# Side-chain swaps in a minibinder against Rsph17025_0472

An arginine on a helix of the UPF0102 protein Rsph17025_0472, from Cereibacter sphaeroides, offered a binder two kinds of contact: a long stem to lie against and a positive tip to pair with an acid. Variants of an 83-residue minibinder were compared at the site around it. All structures and binding effects described here, however plausible, were computed rather than measured.

Target sequence: MSGEVSHRAGFVAEEAVARIYERADRPVTARRWRGAAGEIDLIARDGAEVIFIEVKKSKSHAAAAARLSRRQMERIYGAASEFLAGEPLGQLTASRFDVALVDGMGRIEIIENAFAA

Starting binder: SEEERKERLRKIAEQIMPLVESALENGDTIRALLSLYGLAQFVQALPPELKAKLKKVLKDKKGIFKDDPAVVEEIDYLLKKLQ

The two are predicted to dock like this:
Amino acid sequence: MSGEVSHRAGFVAEEAVARIYERADRPVTARRWRGAAGEIDLIARDGAEVIFIEVKKSKSHAAAAARLSRRQMERIYGAASEFLAGEPLGQLTASRFDVALVDGMGRIEIIENAFAA
Amino acid sequence: SEEERKERLRKIAEQIMPLVESALENGDTIRALLSLYGLAQFVQALPPELKAKLKKVLKDKKGIFKDDPAVVEEIDYLLKKLQ
């Protein structure tokens, strides 16, 4: 009941989060997008705005938030910059960062614009 | 260009600033931690008047989070960067 079950639970959490964005007319256009600096769990779009989404799962929403670190945030910002370089407007592309917190019951709290971009 | 990059970094920092202020005012541990982590990436791009405002808010509100060591540590980190 080890890493395989935990890995599947993380994948399920990411898909549940993706469905929330899809239902709000913010299509998810990339999953586990990998750049040289790091990986972005989900990328959604709201018109011309690109939404970078980090999904954190733990026993509670507070514990999930505490799993983020300053170093992980550095890697996320680096990966987002790499993604934006491929967009038509490049680094001028409107973008934001959301954090989706998933507790042990699968309940999702989304903190929109958690680090603004 | 280099000027466009600096302006983008400044805009990002200015967008995060109100989230930090709100989280600190409300004693919201989760939002404080997340917004402080984000702001740390771009704080050097803030104009001087906003750096001074941020410094004051961090000092004034730190005591609210005395039982939240991760928030206190990040506040102290930002205060050092604002030297």
């Amino acid at each position: 009941m080890s890493g395989e079950v935990s890995h599947r639970a993380g994948f399920v959490a990411e898909e549940a989060v993706a469905r929330i964005y899809e239902r709000a007319d913010r299509p998810v256009t990339a999953r586990r997008w990998r750049g040289a600096a790091g990986e972005i769990d989900l990328i959604a779009r709201d018109g011309a705005e690109v939404i970078f989404i980090e999904v954190k799962k733990s026993k509670s929403h507070a514990a999930a938030a505490a799993r983020l670190s300053r170093r992980q945030m550095e890697r996320i910002y680096g990966a987002a910059s790499e993604f934006l370089a491929g967009e038509p407007l490049g680094q001028l592309t409107a973008s934001r960062f959301d954090v989706a917190l998933v507790d042990g019951m699968g309940r999702i709290e989304i903190i929109e614009n958690a680090f603004a971009a | 260009s280099e000027e466009e990059r600096k302006e983008r970094l400044r805009k990002i920092a200015e967008q995060i600033m109100p989230l930090v202020e709100s989280a600190l005012e409300n004693g919201d541990t989760i939002r404080a931690l997340l917004s402080l982590y984000g702001l740390a990436q771009f704080v050097q791009a803030l104009p001087p008047e906003l750096k001074a405002k941020l410094k004051k808010v961090l000092k004034d509100k730190k005591g609210i989070f005395k039982d939240d060591p991760a928030v206190v540590e990040e506040i102290d980190y930002l205060l050092k960067k604002l030297q």

That arginine, the target's Arg70, initially touched binder Tyr37, Ala40 and Tyr77 and formed a salt bridge with binder Glu74. The target has its own Glu74 and Tyr77, both of which met binder Gln41. Each mutant was compared with the parent, meaning the best design up to that point.

## Q15K/Q41L/E74D/K81Q

Under these four swaps, the predicted interface became weaker. Leucine replaced the polar Gln41 beside target Glu74 and Tyr77, and aspartate shortened the acid that reached target Arg70. Binder Gln15 had only grazed the target, and Lys81 had no lasting contact. The mutant could not be placed reliably, so no single swap could be blamed.

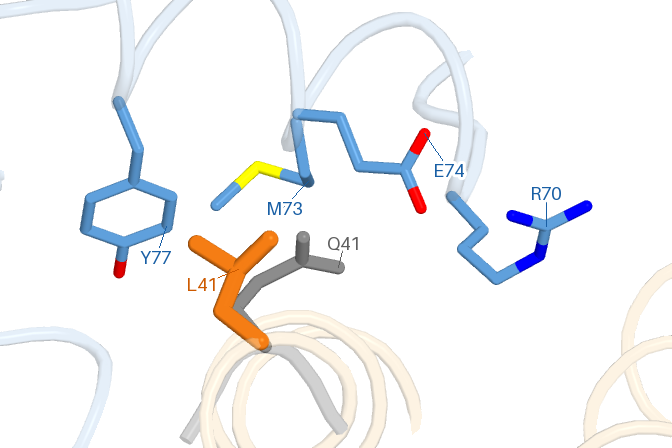
Q41L beside target Arg70, Met73, Glu74 and Tyr77, with the old side chain gray, the new one orange and target residues blue. Here and below, any dashes link polar atoms that lie close in one sampled model; the text counts only contacts that most of the models share.

## A40W

With A40W in place, the binder was predicted to bind worse. Its Ala40 had rested against target Arg70, and the tryptophan mutant had no dependable binding geometry. A space suited to a methyl group probably could not take an indole ring.

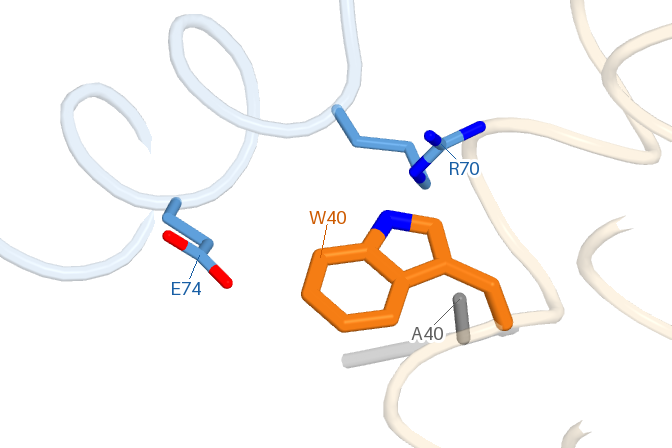
A40W beside target Arg70 and Glu74.

## I12M/F42M

I12M/F42M left predicted binding essentially untouched, and the parent was kept. Binder Met12 lay against target Tyr77 and Ala116, where isoleucine had only brushed the target, while Met42 lost most of phenylalanine's contact with that tyrosine. Gain and loss may have cancelled.

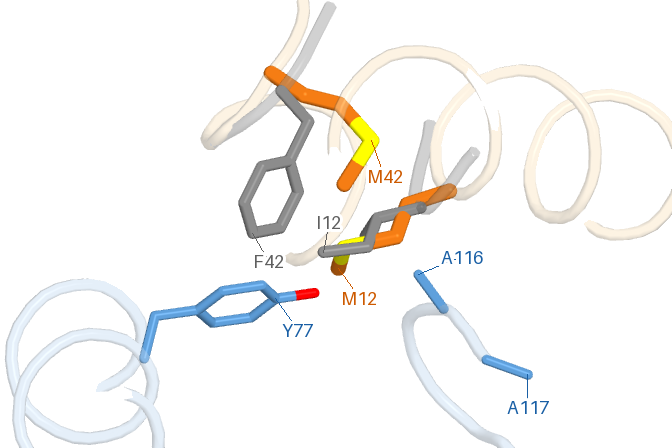
I12M and F42M with target Tyr77, Ala116 and Ala117.

## R8T/L33W/F42L/Y77Q

This mutant, set against the parent, was a weaker binder in the prediction. It replaced binder Arg8, which had hydrogen-bonded to the backbone of target Gln91, and removed the rings resting on target Tyr77 and Arg70. It also enlarged Leu33, which had no consistent target contact. Without a trustworthy complex, the cause remained open.

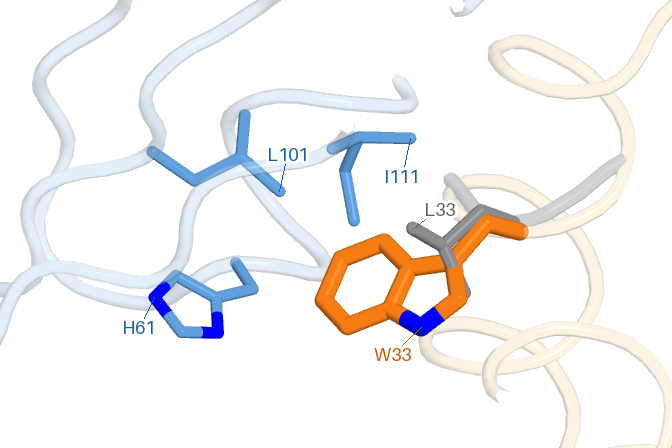
L33W near target His61, Leu101 and Ile111, with the old binder laid onto the new pose.

## Y37T/F42L

With Y37T/F42L, the binder ended up with far better predicted binding and became the parent. Thr37 kept tyrosine's contacts with target Ser69 and Arg70 and added Leu68, while Leu42 still met target Tyr77. The binder's first helix gained packing against target Ser81, Leu84 and Gln91, although its Arg31 and Leu34 lost contacts. Smaller side chains may have let the binder settle differently, but neither swap was tested alone.

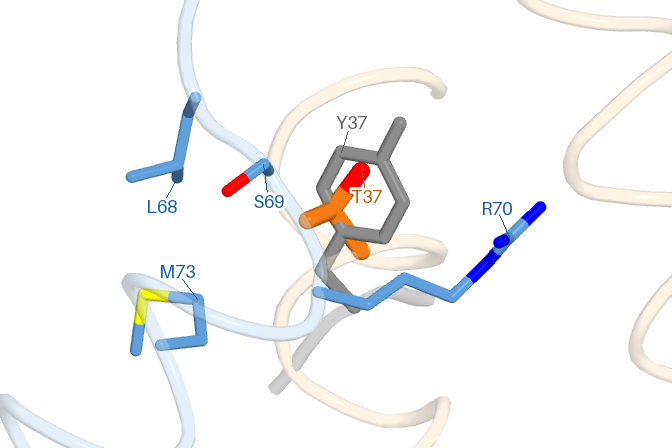
Y37T with target Leu68, Ser69, Arg70 and Met73.

## R5Q/I30A/Q41H/L42Y

Under these swaps, the modelled interface became far weaker, and no convincing arrangement emerged. In the parent, Ile30 on the second helix had covered target His61, Ala62, Leu101 and Ile111, a span beyond alanine's reach. That loss was a plausible cause, but the residues meeting target Ser81, Glu74 and Tyr77 changed too.

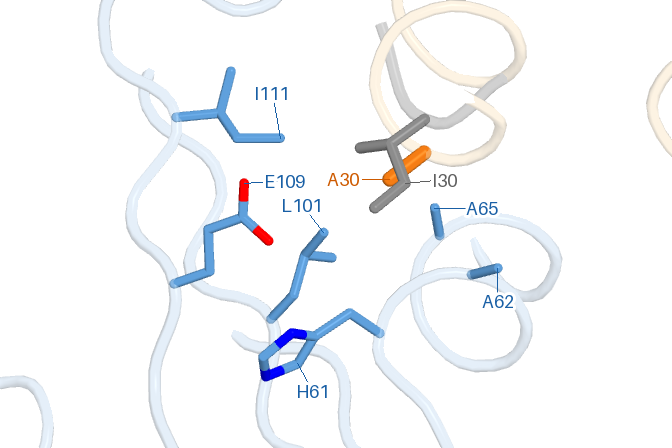
I30A with target His61, Ala62, Leu101 and Ile111.

## T37R

With T37R in place, the binder was expected to bind worse. Arg37 hydrogen-bonded to the backbone of target Ala66 and Leu68 and lay along Ser69, Arg70 and Met73. However, binder Arg5 and Arg8 lost contacts with target Ser81, and Leu9 left target Tyr77. The long side chain may have shifted the binder at a cost its new bonds could not repay.

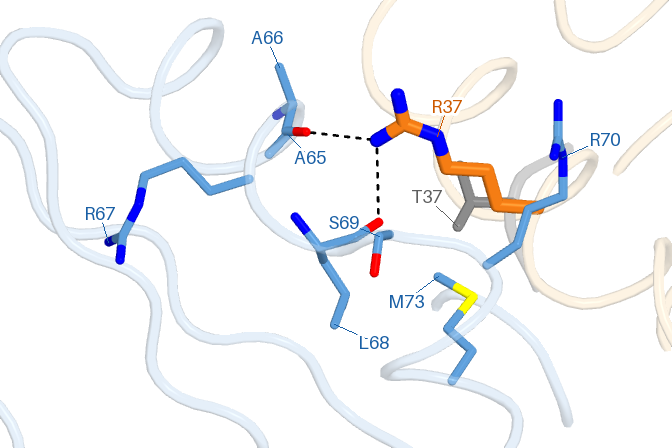
T37R with target Ala66, Leu68, Ser69, Arg70 and Met73.

## Y77D

Y77D severely compromised predicted binding. On the binder's fourth helix, aspartate kept tyrosine's contact with target Arg70 and added a salt bridge, so the local contacts did not explain the loss. Perhaps a broad ring suited the arginine better than a second acid alongside binder Glu74.

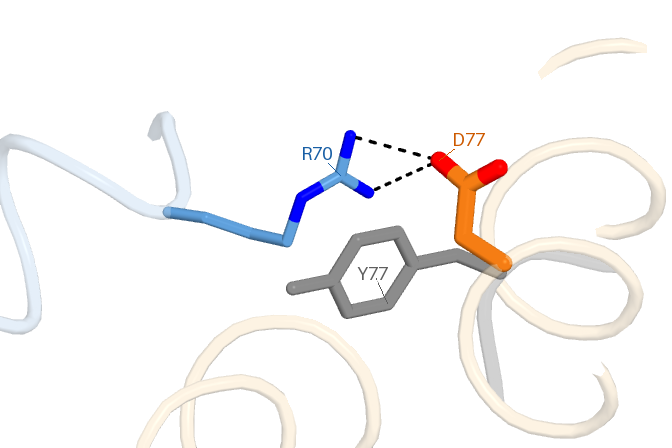
The binder's Y77D beside target Arg70.

## G38A/D60E

Set against the parent, G38A/D60E was a weaker predicted binder. The backbone of binder Gly38 had hydrogen-bonded to target Tyr77, whereas alanine instead touched target Met73 and Phe115. Position 60 made no persistent contact with either acid. The added methyl was therefore the likelier cause, though it was not isolated.

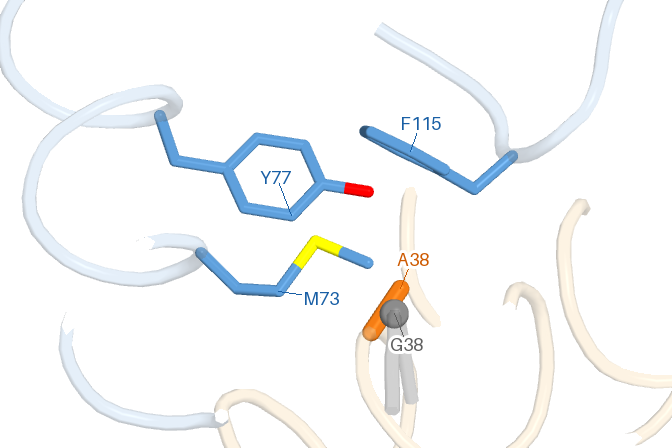
G38A with target Met73, Tyr77 and Phe115.

## I16F

As for I16F, computed binding ended up far worse. Ile16, on the binder's first helix, had touched target Phe115, and phenylalanine reached target Tyr77 and Ala116 as well. Meanwhile, binder Leu9 lost that tyrosine and Leu19 lost Phe115, suggesting that the ring displaced its neighbours.

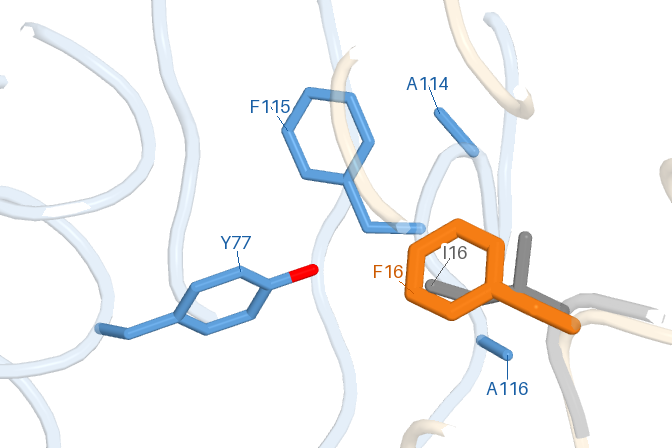
I16F with target Tyr77, Phe115 and Ala116.

## R8Q/Q15F

Under R8Q/Q15F, the predicted interface became far weaker. Binder Arg8 had hydrogen-bonded to target Ser81 and leaned on Leu84 and Gln91, while Gln15 had skimmed the target's last two alanines. Glutamine lacks arginine's reach and charge, but with the mutant's placement uncertain, the new ring could not be ruled out as the cause.

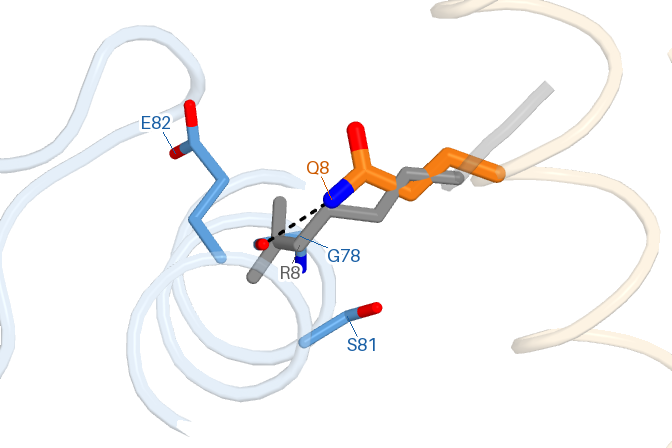
R8Q near target Gly78, Ser81 and Glu82, with the old binder laid onto the new pose.

## I30L/R31W/G38Y/E74D

With these swaps in place, the binder was predicted to bind far worse and found no well-defined position. Tyrosine replaced the glycine bonded to target Tyr77, both residues beside target Ile111 changed shape, and the acid paired with target Arg70 was shortened. Crowding at position 38 would agree with G38A/D60E, but any of the four could have contributed.

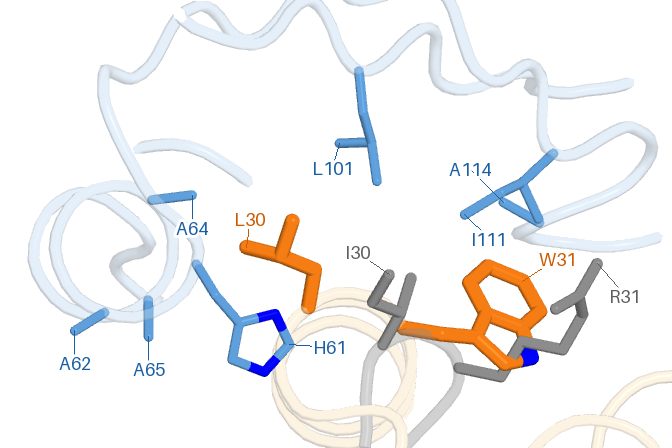
I30L and R31W with target His61, Ala62, Leu101 and Ile111.

## I16T

I16T improved predicted binding, and the mutant became the parent. Threonine kept the contact with target Phe115 and added a hydrogen bond to the backbone of Ala116. Binder Ile12 and Leu19 gained contacts along the same terminal loop, although some with target Ser81 and Gln91 were lost. Taken with I16F, this suggested that the loop favored a small side chain able to bond to its backbone.

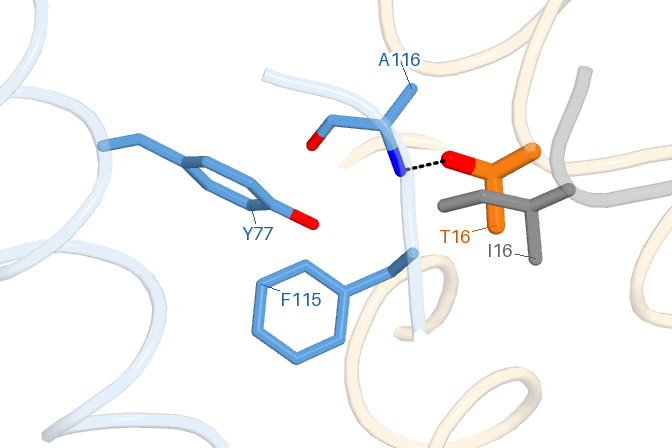
I16T with target Tyr77, Phe115 and Ala116.

## L9A/L42F/D68H/A70D

This mutant was a slightly stronger predicted binder than the parent and replaced it. The restored Phe42 met target Tyr77, as leucine had. Binder positions 9 and 68 had no stable target contact before or after, and Asp70 only grazed target Ala66. Binder Thr37 traded target Leu68 and Ser69 for Met73, and Gly38 lost its hydrogen bond. These changes did not clearly explain the small gain.

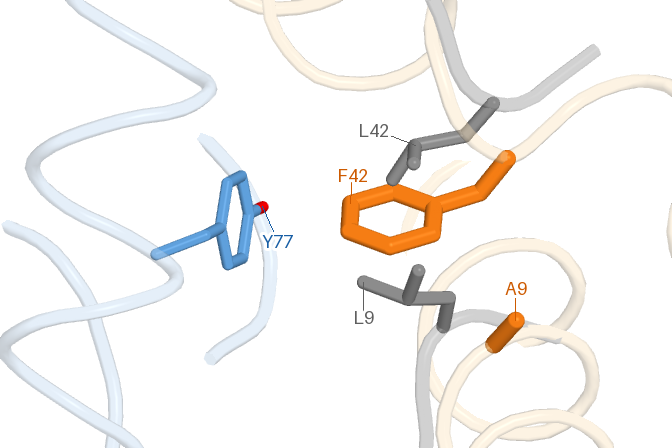
L42F and L9A with target Tyr77.

## L34I

With L34I, predicted binding ended up worse. Isoleucine kept target Ala65 and Val99 but exchanged Ile111 and Ala114 for Phe115, and binder Ile30 lost target Leu101 and Ile111. Branching closer to the backbone probably spoiled the fit against the target's strands.

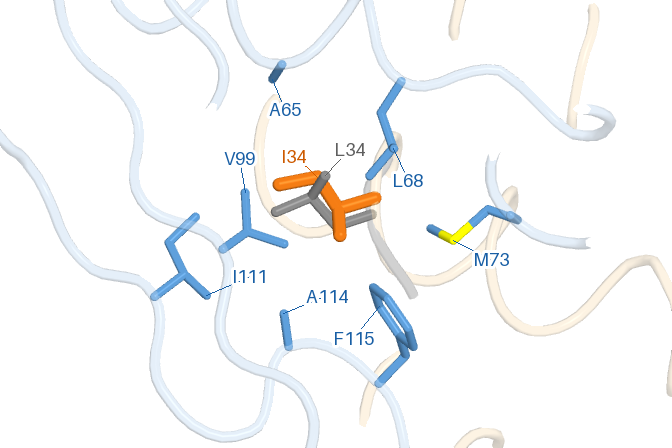
L34I with target Ala65, Val99, Ile111, Ala114 and Phe115.

## L9A/I16T/Y37T/D68H/A70D and what the target wants

The best design overall carried these five swaps and ranked far above the start, with a confidently predicted interface.

Final binder: SEEERKERARKIAEQTMPLVESALENGDTIRALLSLTGLAQFVQALPPELKAKLKKVLKDKKGIFKDHPDVVEEIDYLLKKLQ

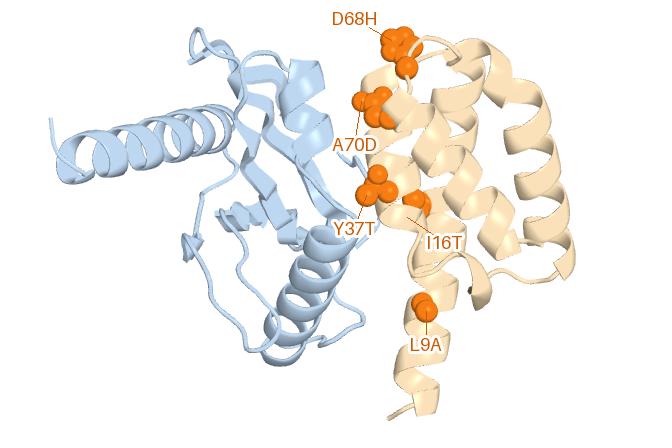
The final complex, with the target pale blue, the binder pale orange and side chains that differ from the start as orange spheres.

The predictions favor a hydrophobic centre of binder Ile30 and Leu34 against target Val99, Leu101 and Ile111, where even an isomer at position 34 fared worse. Around target Arg70, they favor a compact Thr37, a small Ala40 and an aromatic Tyr77 on the binder, with its Glu74 supplying the salt bridge.

Along the target's terminal loop, the preference is for a small hydrogen-bonding Thr16, flanked by nonpolar Ile12 and Leu19. Phenylalanine or leucine at binder position 42 can cover target Tyr77, and binder Arg8 reaches target Ser81 and Gln91. The case for keeping binder Arg8, Ile30, Gly38 and Glu74 is less certain, since they were only changed alongside other residues.

The predictions disfavor bulk at binder positions 16, 37 and 40, and an aspartate in place of the ring at 77. A new hydrogen bond or salt bridge is best judged together with the contacts lost elsewhere.